The starting design is a 64-residue minibinder with two helices, modelled against the tRNA methyltransferase TrmO from Chloroflexota.

Target sequence: MTFKSQAVTLHPIGRVEREEGGRGLSPENLSARPARILLDPSLTDGLMGLETGSDIVVLYHLHLSTGYELHVHPRGDPDRPLRGVFATRSPRRPNPIGMTTARIRRIEGNALEVVGLDALDGSPVLDVKPHSSFFDSPYTG

Starting binder: GRLMSLKELEEAIEWLLEEAQKEGNKYMVKKAQELLDELKKYGEEKRKEIQIKAEQAIQNFFMT

Structure prediction before any mutation:
């Protein structure tokens, strides 16, 4: 069975804003520096219950990625063993969705200032939900 | 997103080159060198295009 003709439409709820360039584009630096998640103003009331110190899972579009591969070499290095794309976090995947847990440092209206987010400036934000040990830790029964 | 200055873009690509060299990743070293050459030749004319390629390469390198 193929799902190729069964599109699912998602609409961004906002975007990532940050100023990093140059050497600051490293994932370590992006994660260490604050970023803003700017929501559509009409969605501001959805932030009720979130506060400074809240941990949230951010789902965003890896919007610069084009195409995908089912098998990838880590670091793009053909000398490394192949892995299936779903065993990696490669942006070259069938649906280029990024997922990162970040911590809220400040909320101002429709804007969340967070740390820990590795998304590039301009990344469309698809969803925000609270981090939950129950849902986000593997069940080991 | 924000358009980087030529200096910022050069620094980003040079950083990628350094990281790829540390790992012995000759394929990413070649990619970074090609981007630096393109930046030197066409940086004023194609800055946004080169920036997108650099950001893609950096994401691919670190997320794959």
């Amino acid at each position: 069975m193929t799902f190729k003709s069964q599109a699912v439409t998602l609409h961004p709820i906002g975007r990532v804003e940050r100023e990093e360039g140059g050497r600051g584009l490293s994932p370590e630096n992006l994660s260490a520096r604050p970023a803003r998640i700017l929501l559509d103003p009409s969605l501001t009331d959805g932030l009720m219950g979130l506060e400074t110190g809240s941990d949230i899972v951010v789902l965003y579009h890896l919007h610069l990625s084009t195409g995908y591969e089912l098998h990838v070499h880590p670091r793009g290095d053909p000398d490394r063993p192949l892995r299936g794309v779903f065993a990696t976090r490669s942006p070259r995947r069938p649906n280029p969705i990024g997922m990162t847990t970040a911590r809220i440092r400040r909320i101002e209206g429709n804007a969340l200032e967070v740390v820990g987010l590795d998304a590039l400036d301009g990344s469309p934000v698809l969803d925000v939900k609270p981090h939950s040990s129950f849902f986000d830790s593997p069940y080991t029964g | 997103g924000r358009l980087m200055s030529l200096k910022e873009l050069e620094e980003a690509i040079e950083w990628l080159l350094e990281e790829a060299q540390k790992e012995g990743n000759k394929y990413m070293v070649k990619k970074a060198q090609e981007l630096l050459d393109e930046l030197k030749k066409y940086g004023e004319e194609k800055r946004k295009e080169i920036q997108i390629k650099a950001e893609q390469a950096i994401q691919n390198f670190f997320m794959t």

The binder's first helix lies along the target loop around G22 and R23, and its far end reaches target R75 and R80. The second helix meets target L25, P27, L64 and R75, while the binder's tail rests by target L62 and P91. All structures and binding effects here are computed rather than measured, so they may be mistaken.

Each mutant is compared with the parent, meaning the best design so far. Residues belong to the binder unless marked as the target's.

In the first helix, E23 forms salt bridges with target R75 and R80. Does E23Y damage the interface?

Prediction: No, binding likely holds. Tyrosine gives up both salt bridges but still lies against target R75, suggesting that these charge pairs are dispensable. The parent stays.

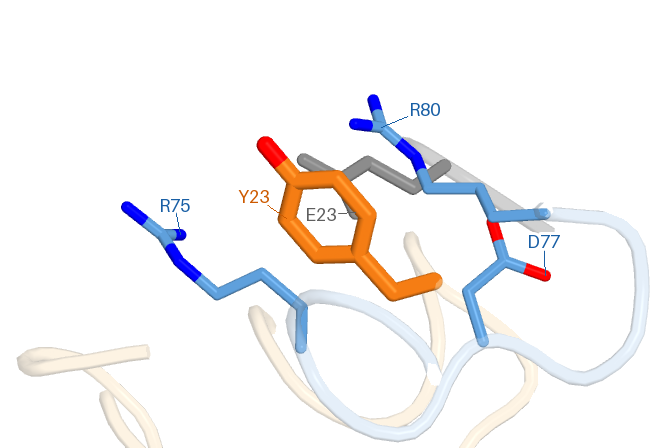
E23Y beside target R75, D77 and R80, with the old side chain gray, the new one orange and target residues blue. Throughout, dashed lines are the polar contacts of just the one model drawn; a bond that most other predictions lack is treated as absent in the text.

W15, in the first helix, rests against target R23 and S26, while N60, in the second, only grazes target P91 and R92. Does W15H+N60E retain less affinity than the parent?

Prediction: No, it is expected to hold far more. H15 keeps contact with target R23 and hydrogen-bonds to its backbone, and E60 settles against target G76. Either mutation could account for the gain, and both are carried forward.

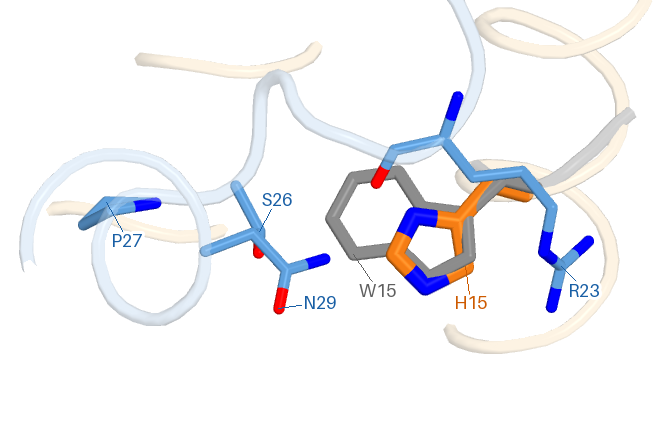
W15H with target R23, S26, P27 and N29.

A12, in the first helix, sits against target G22. With A12Y, would the binder hold the target more firmly?

Prediction: No, far less firmly in the model. No reliable bound arrangement emerges, so there are no new contacts to interpret. A ring probably cannot fit where a methyl group meets the target's backbone. The parent stays.

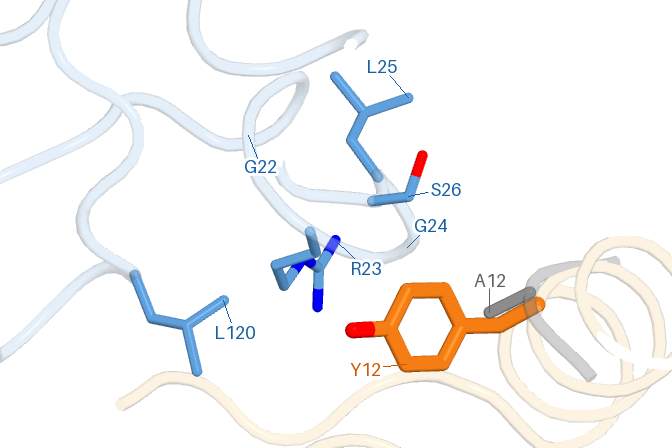
A12Y beside target G22 through S26 and L120.

A12 touches target G22, and Y27, early in the second helix, leans on target P78. Is binding impaired by A12Y+Y27Q?

Prediction: Yes, it is likely to be severely impaired. Again the binder cannot be placed with confidence. A12Y alone suffices for such a loss, so little can be said about Y27Q. Neither is kept.

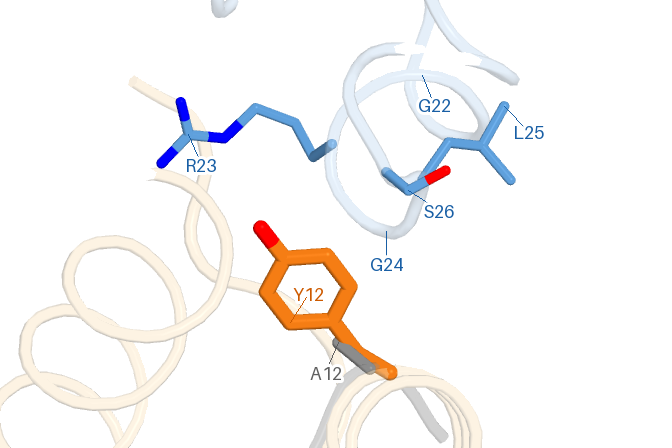
A12Y with the target loop from G22 to S26.

N25, between the helices, hydrogen-bonds to the backbone of target R75 and touches target D77, while Y27 meets target P78. Could N25A+Y27A give a tighter hold?

Prediction: No, the computed hold stays similar. A25 only brushes target R75, and A27 has no lasting contact. The original side chains apparently contribute little despite touching the target. The parent is unchanged.

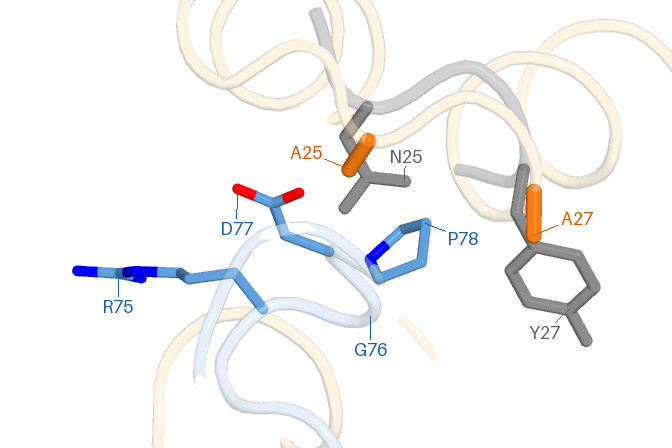
N25A+Y27A near target R75, G76, D77 and P78.

E55, in the second helix, lies against target L64 and L120. Is E55L neutral as far as binding goes?

Prediction: No, it is predicted to be beneficial. L55 touches the same two leucines, and a nonpolar side chain probably suits them better than a carboxylate, which is costly to shield from water. This mutant becomes the parent.

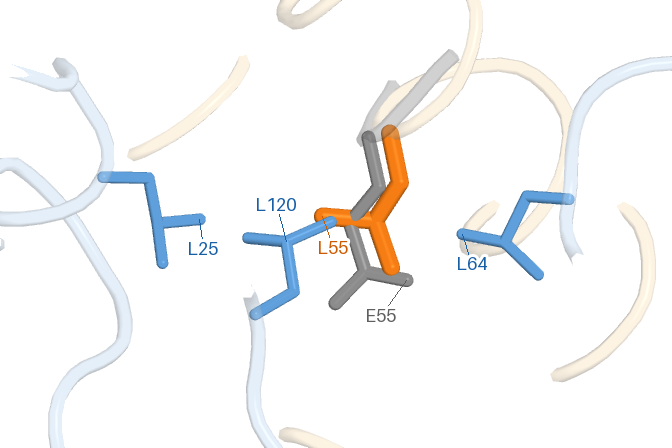
E55L among target L25, L64 and L120.

E8, in the first helix, skims target G21 and G22, while F62, ending the second, rests on target S26 and P27. Does E8D+F62I damage the interface?

Prediction: Yes, binding likely suffers greatly. D8 touches target G21 and forms a backbone hydrogen bond with target G22, but I62 keeps only target P27, and R2 loses its bonds to target E19. Removing the broad aromatic face may matter, though the two mutations cannot be separated. Both are dropped.

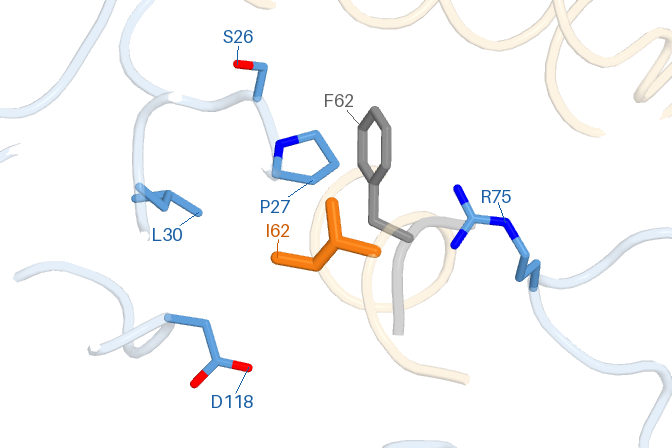
F62I with target S26, P27, L30, R75 and D118.

The parent's E8 makes only glancing contact with target G21 and G22. Does the E8H mutant retain less affinity?

Prediction: No, its modelled affinity is about the same. H8 and S5 gain hydrogen bonds to target E20, while R2 trades its bonds with target E19 for one to the backbone of target R18. Gains and losses seem to cancel, and the parent stays.

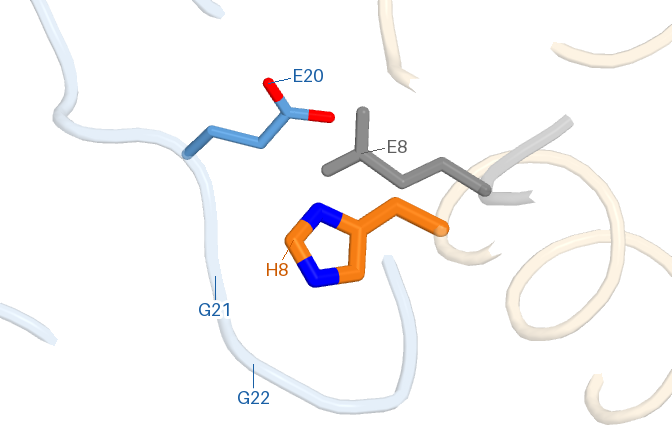
E8H beside target E20, G21 and G22.

G1, at the binder's N-terminus, scarcely reaches target D121 and G122, and A12 sits against target G22. Would G1Q+A12D make the binder hold on more firmly?

Prediction: No, a far weaker hold is expected. Q1 touches target D121 and D12 hydrogen-bonds to the backbone of target G24 and L25, but R2 loses its bonds to target E19 and M4 leaves target G21. Crowding at position 12 would fit the A12Y result, although G1Q may contribute. Neither is kept.

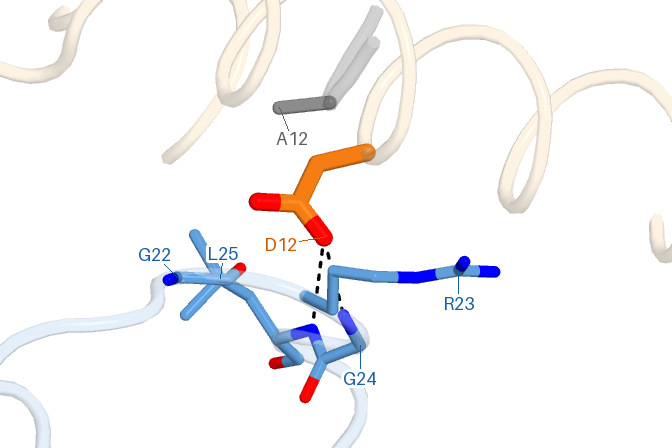
A12D with target G22, R23, G24 and L25.

F61, late in the second helix, lies against target R75 and hydrogen-bonds to it through its own backbone. Is binding impaired by F61Y?

Prediction: No, it is likely preserved. Tyrosine keeps both interactions, so the shared ring appears to do the same job with or without a hydroxyl. The parent keeps F61.

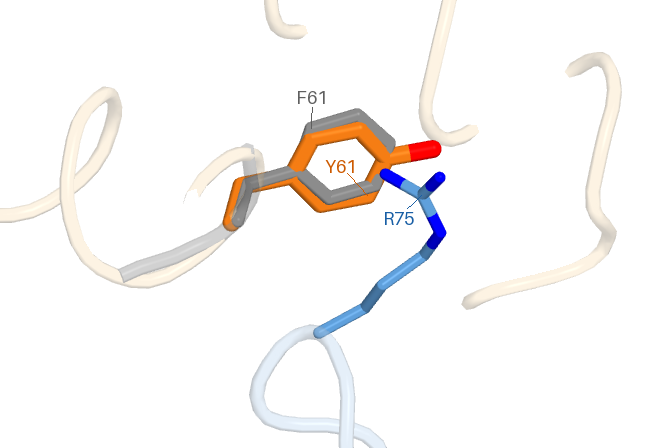
F61Y next to target R75.

The methyl group of A12 faces target G22. Could A12K give the binder a tighter hold?

Prediction: No, the modelled hold is far looser. K12 hydrogen-bonds to the backbone of target E20, G21 and G22, yet R2 loses its bonds to target E19 and M4 its contact with target G21. New hydrogen bonds apparently cannot replace the close fit that alanine allows. The parent stays.

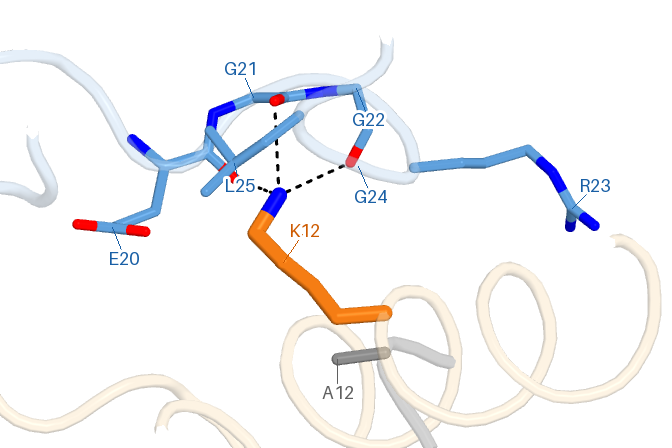
A12K along the target loop from E20 to L25.

M4, ahead of the first helix, touches target G21 and L25, and E23 pairs with target R75 and R80. Is M4L+E23D a neutral change for binding?

Prediction: No, it is computed to be beneficial. L4 makes only faint contact, and D23 keeps the salt bridge to target R80 while sitting near the like charge of target D77. E8 gains a backbone hydrogen bond with target G22, but the contacts do not clearly explain the improvement. Both mutations enter the parent.

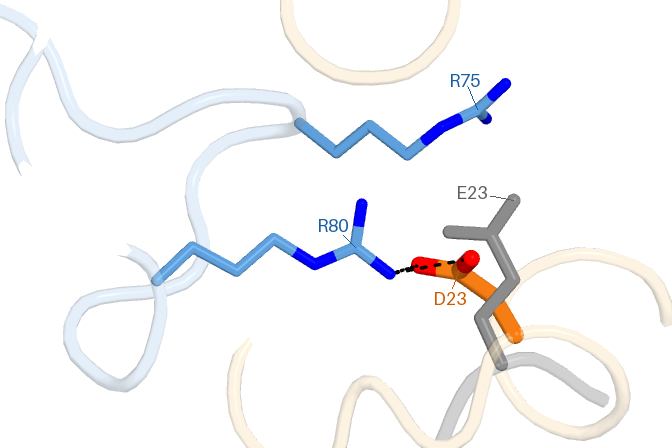
E23D with target R75 and R80.

H15 touches target R23 and bonds to its backbone, while Y27 now meets target P78 and hydrogen-bonds to target D79. Does H15E+Y27V damage the interface?

Prediction: Yes, binding likely suffers badly. E15 bonds instead to target N29 and the backbone of target G24 and L25, V27 keeps only target P78, and F61 loses its bond to target R75. Since an earlier parent tolerates alanine at 27, H15E is the likelier cause, though it is not tested alone. Both are dropped.

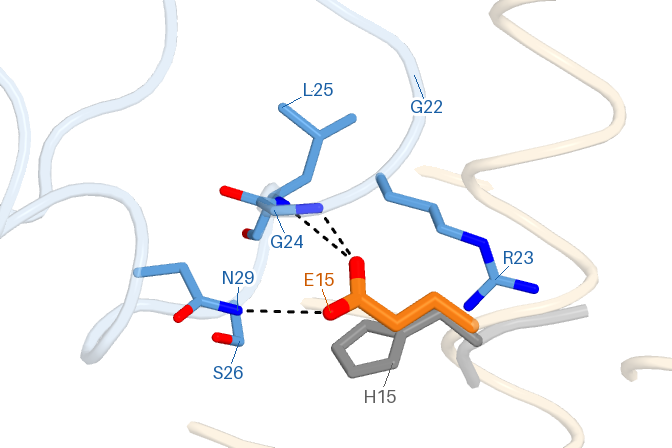
H15E beside target G22 through S26 and N29.

F61 lies against target R75, and M63, in the tail, nestles against target L62 and P91. Does F61L+M63K retain less affinity than the parent?

Prediction: Yes, it is expected to retain far less. L61 keeps the same contacts, while K63 leaves target P91, hydrogen-bonds to target Y60 and forms a salt bridge with target D118. The cost may come from placing a charge in a largely nonpolar site, losing the ring at 61, or both. The parent stays.

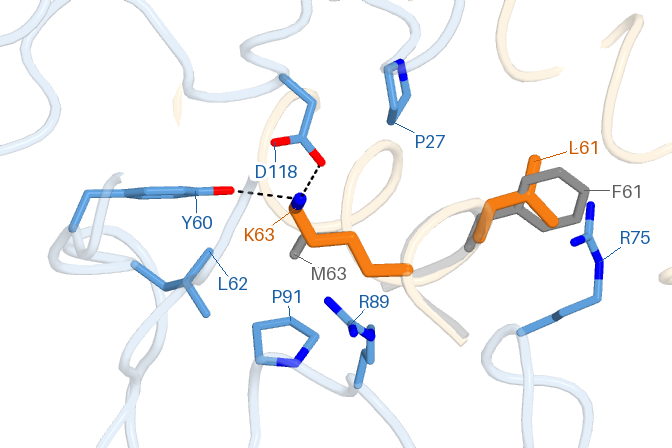
F61L+M63K with target Y60, L62, R75, P91 and D118.

E18, in the first helix, forms a salt bridge with target R23. With E18R, would the binder hold on more firmly?

Prediction: No, less firmly in the model. R18 finds no stable partner, and H15 loses its hydrogen bond to target R23. Replacing an attraction with two positive charges probably unsettles this stretch of the interface. E18 is retained.

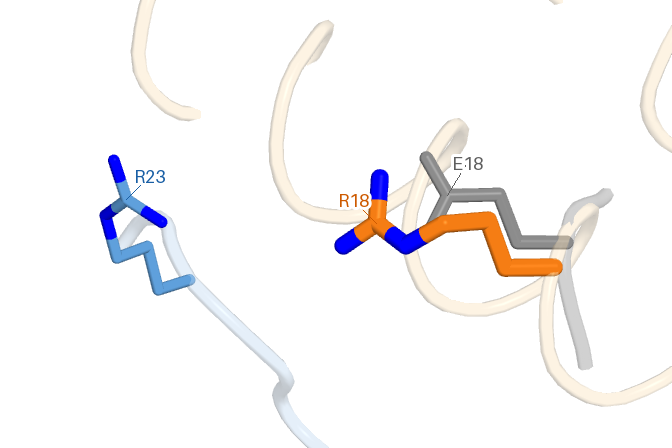
E18R near target R23.

L55 sits against target L64 and L120, and F61 against target R75. Is binding impaired by L55F+F61L?

Prediction: Yes, a large impairment is predicted. F55 adds target L25 to its contacts and L61 keeps those with target R75, so the contacts offer no clear explanation. Both mutants containing F61L fare poorly, hinting that the ring matters, but extra bulk at 55 could also hurt. Neither mutation is kept.

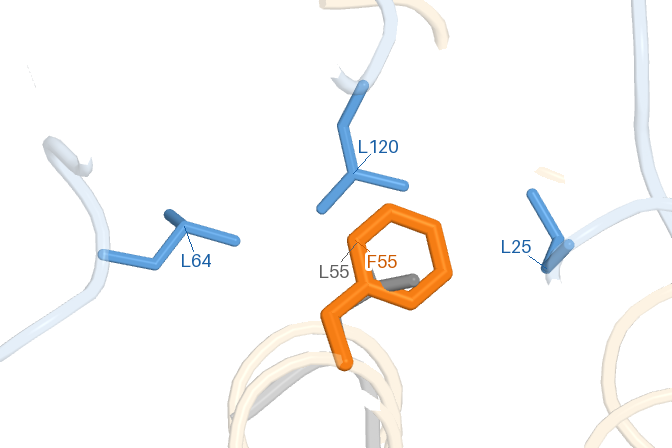
L55F among target L25, L64 and L120.

M63 reaches target L62 and P91. Could M63V tighten the binder's hold?

Prediction: No, the computed hold is looser. V63 touches target R89 and P91 but no longer target L62. A short, branched side chain probably lacks methionine's reach, so being nonpolar may not be enough here. The parent stays.

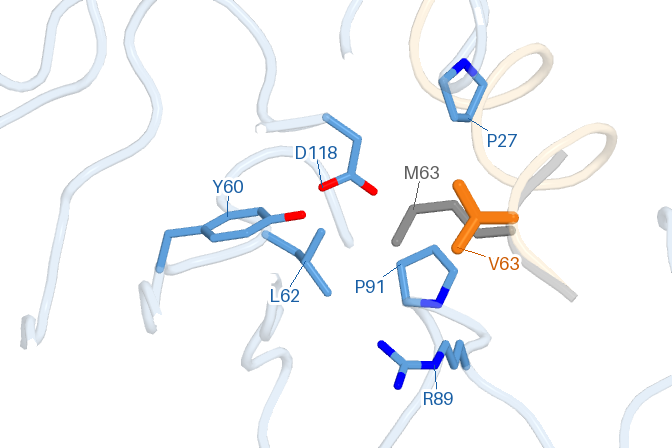
M63V with target Y60, L62, R89 and P91.

R2, near the N-terminus, forms a salt bridge and a hydrogen bond with target E19, and its backbone bonds to target D121. E60 touches target G76. Is R2N+E60F neutral for binding?

Prediction: No, it is likely very detrimental. N2 keeps only the bond to target D121. F60 spreads across target V72, R75, G76, P91 and R92, but I58 leaves target L25 and F61 loses its bond to target R75. The missing arginine, a ring that displaces its neighbors, or both could be responsible. Neither is kept.

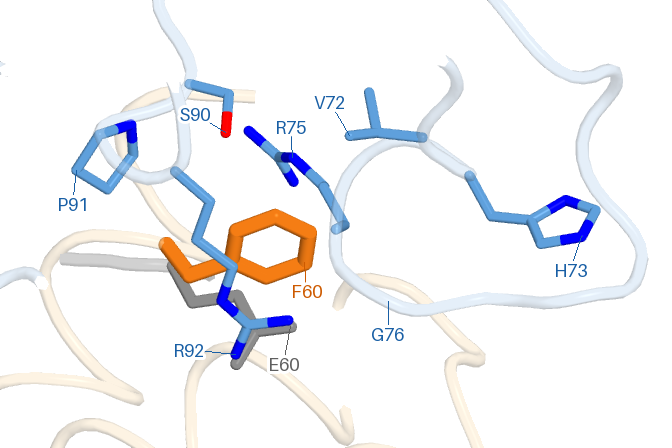
E60F with target V72, R75, G76, P91 and R92.

The best design overall is M4L+W15H+E23D+E55L+N60E. It is predicted to bind far better than the start, and its interface is modelled with confidence.

Final binder: GRLLSLKELEEAIEHLLEEAQKDGNKYMVKKAQELLDELKKYGEEKRKEIQIKALQAIQEFFMT

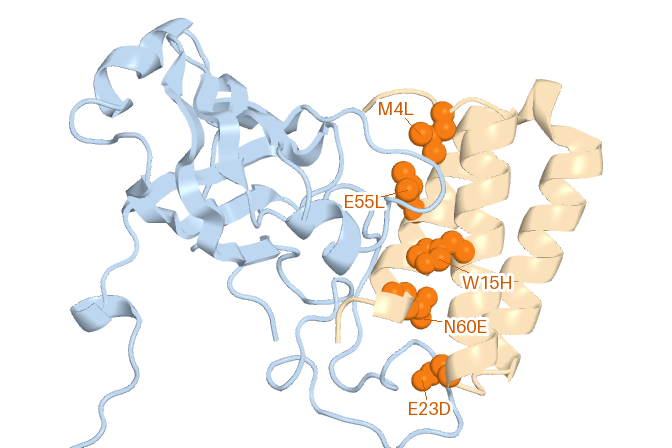
The final complex, with the target pale blue, the binder pale orange and the side chains that differ from the start as orange spheres.

Along the target loop around G22 and R23, the predictions favor a close fit: a small alanine at binder position 12 and a glutamate at 18 to pair with target R23. Histidine at 15 with glutamate at 60 is favored as a pair, as is leucine at 4 with aspartate at 23. Toward the binder's C-terminus, they favor leucine at 55 against target L64 and L120, and a long, nonpolar methionine at 63 against target L62 and P91. Aromatic rings at 61 and 62 and arginine at 2 look worth keeping, although their removal is seen only in double mutants. Positions 8, 23, 25 and 27 tolerate some variation.

The predictions argue against bulk or charge at 12, a positive charge at 18 and a short, branched side chain at 63. They also counsel caution with any mutation that adds contacts of its own while pulling neighboring residues away from theirs.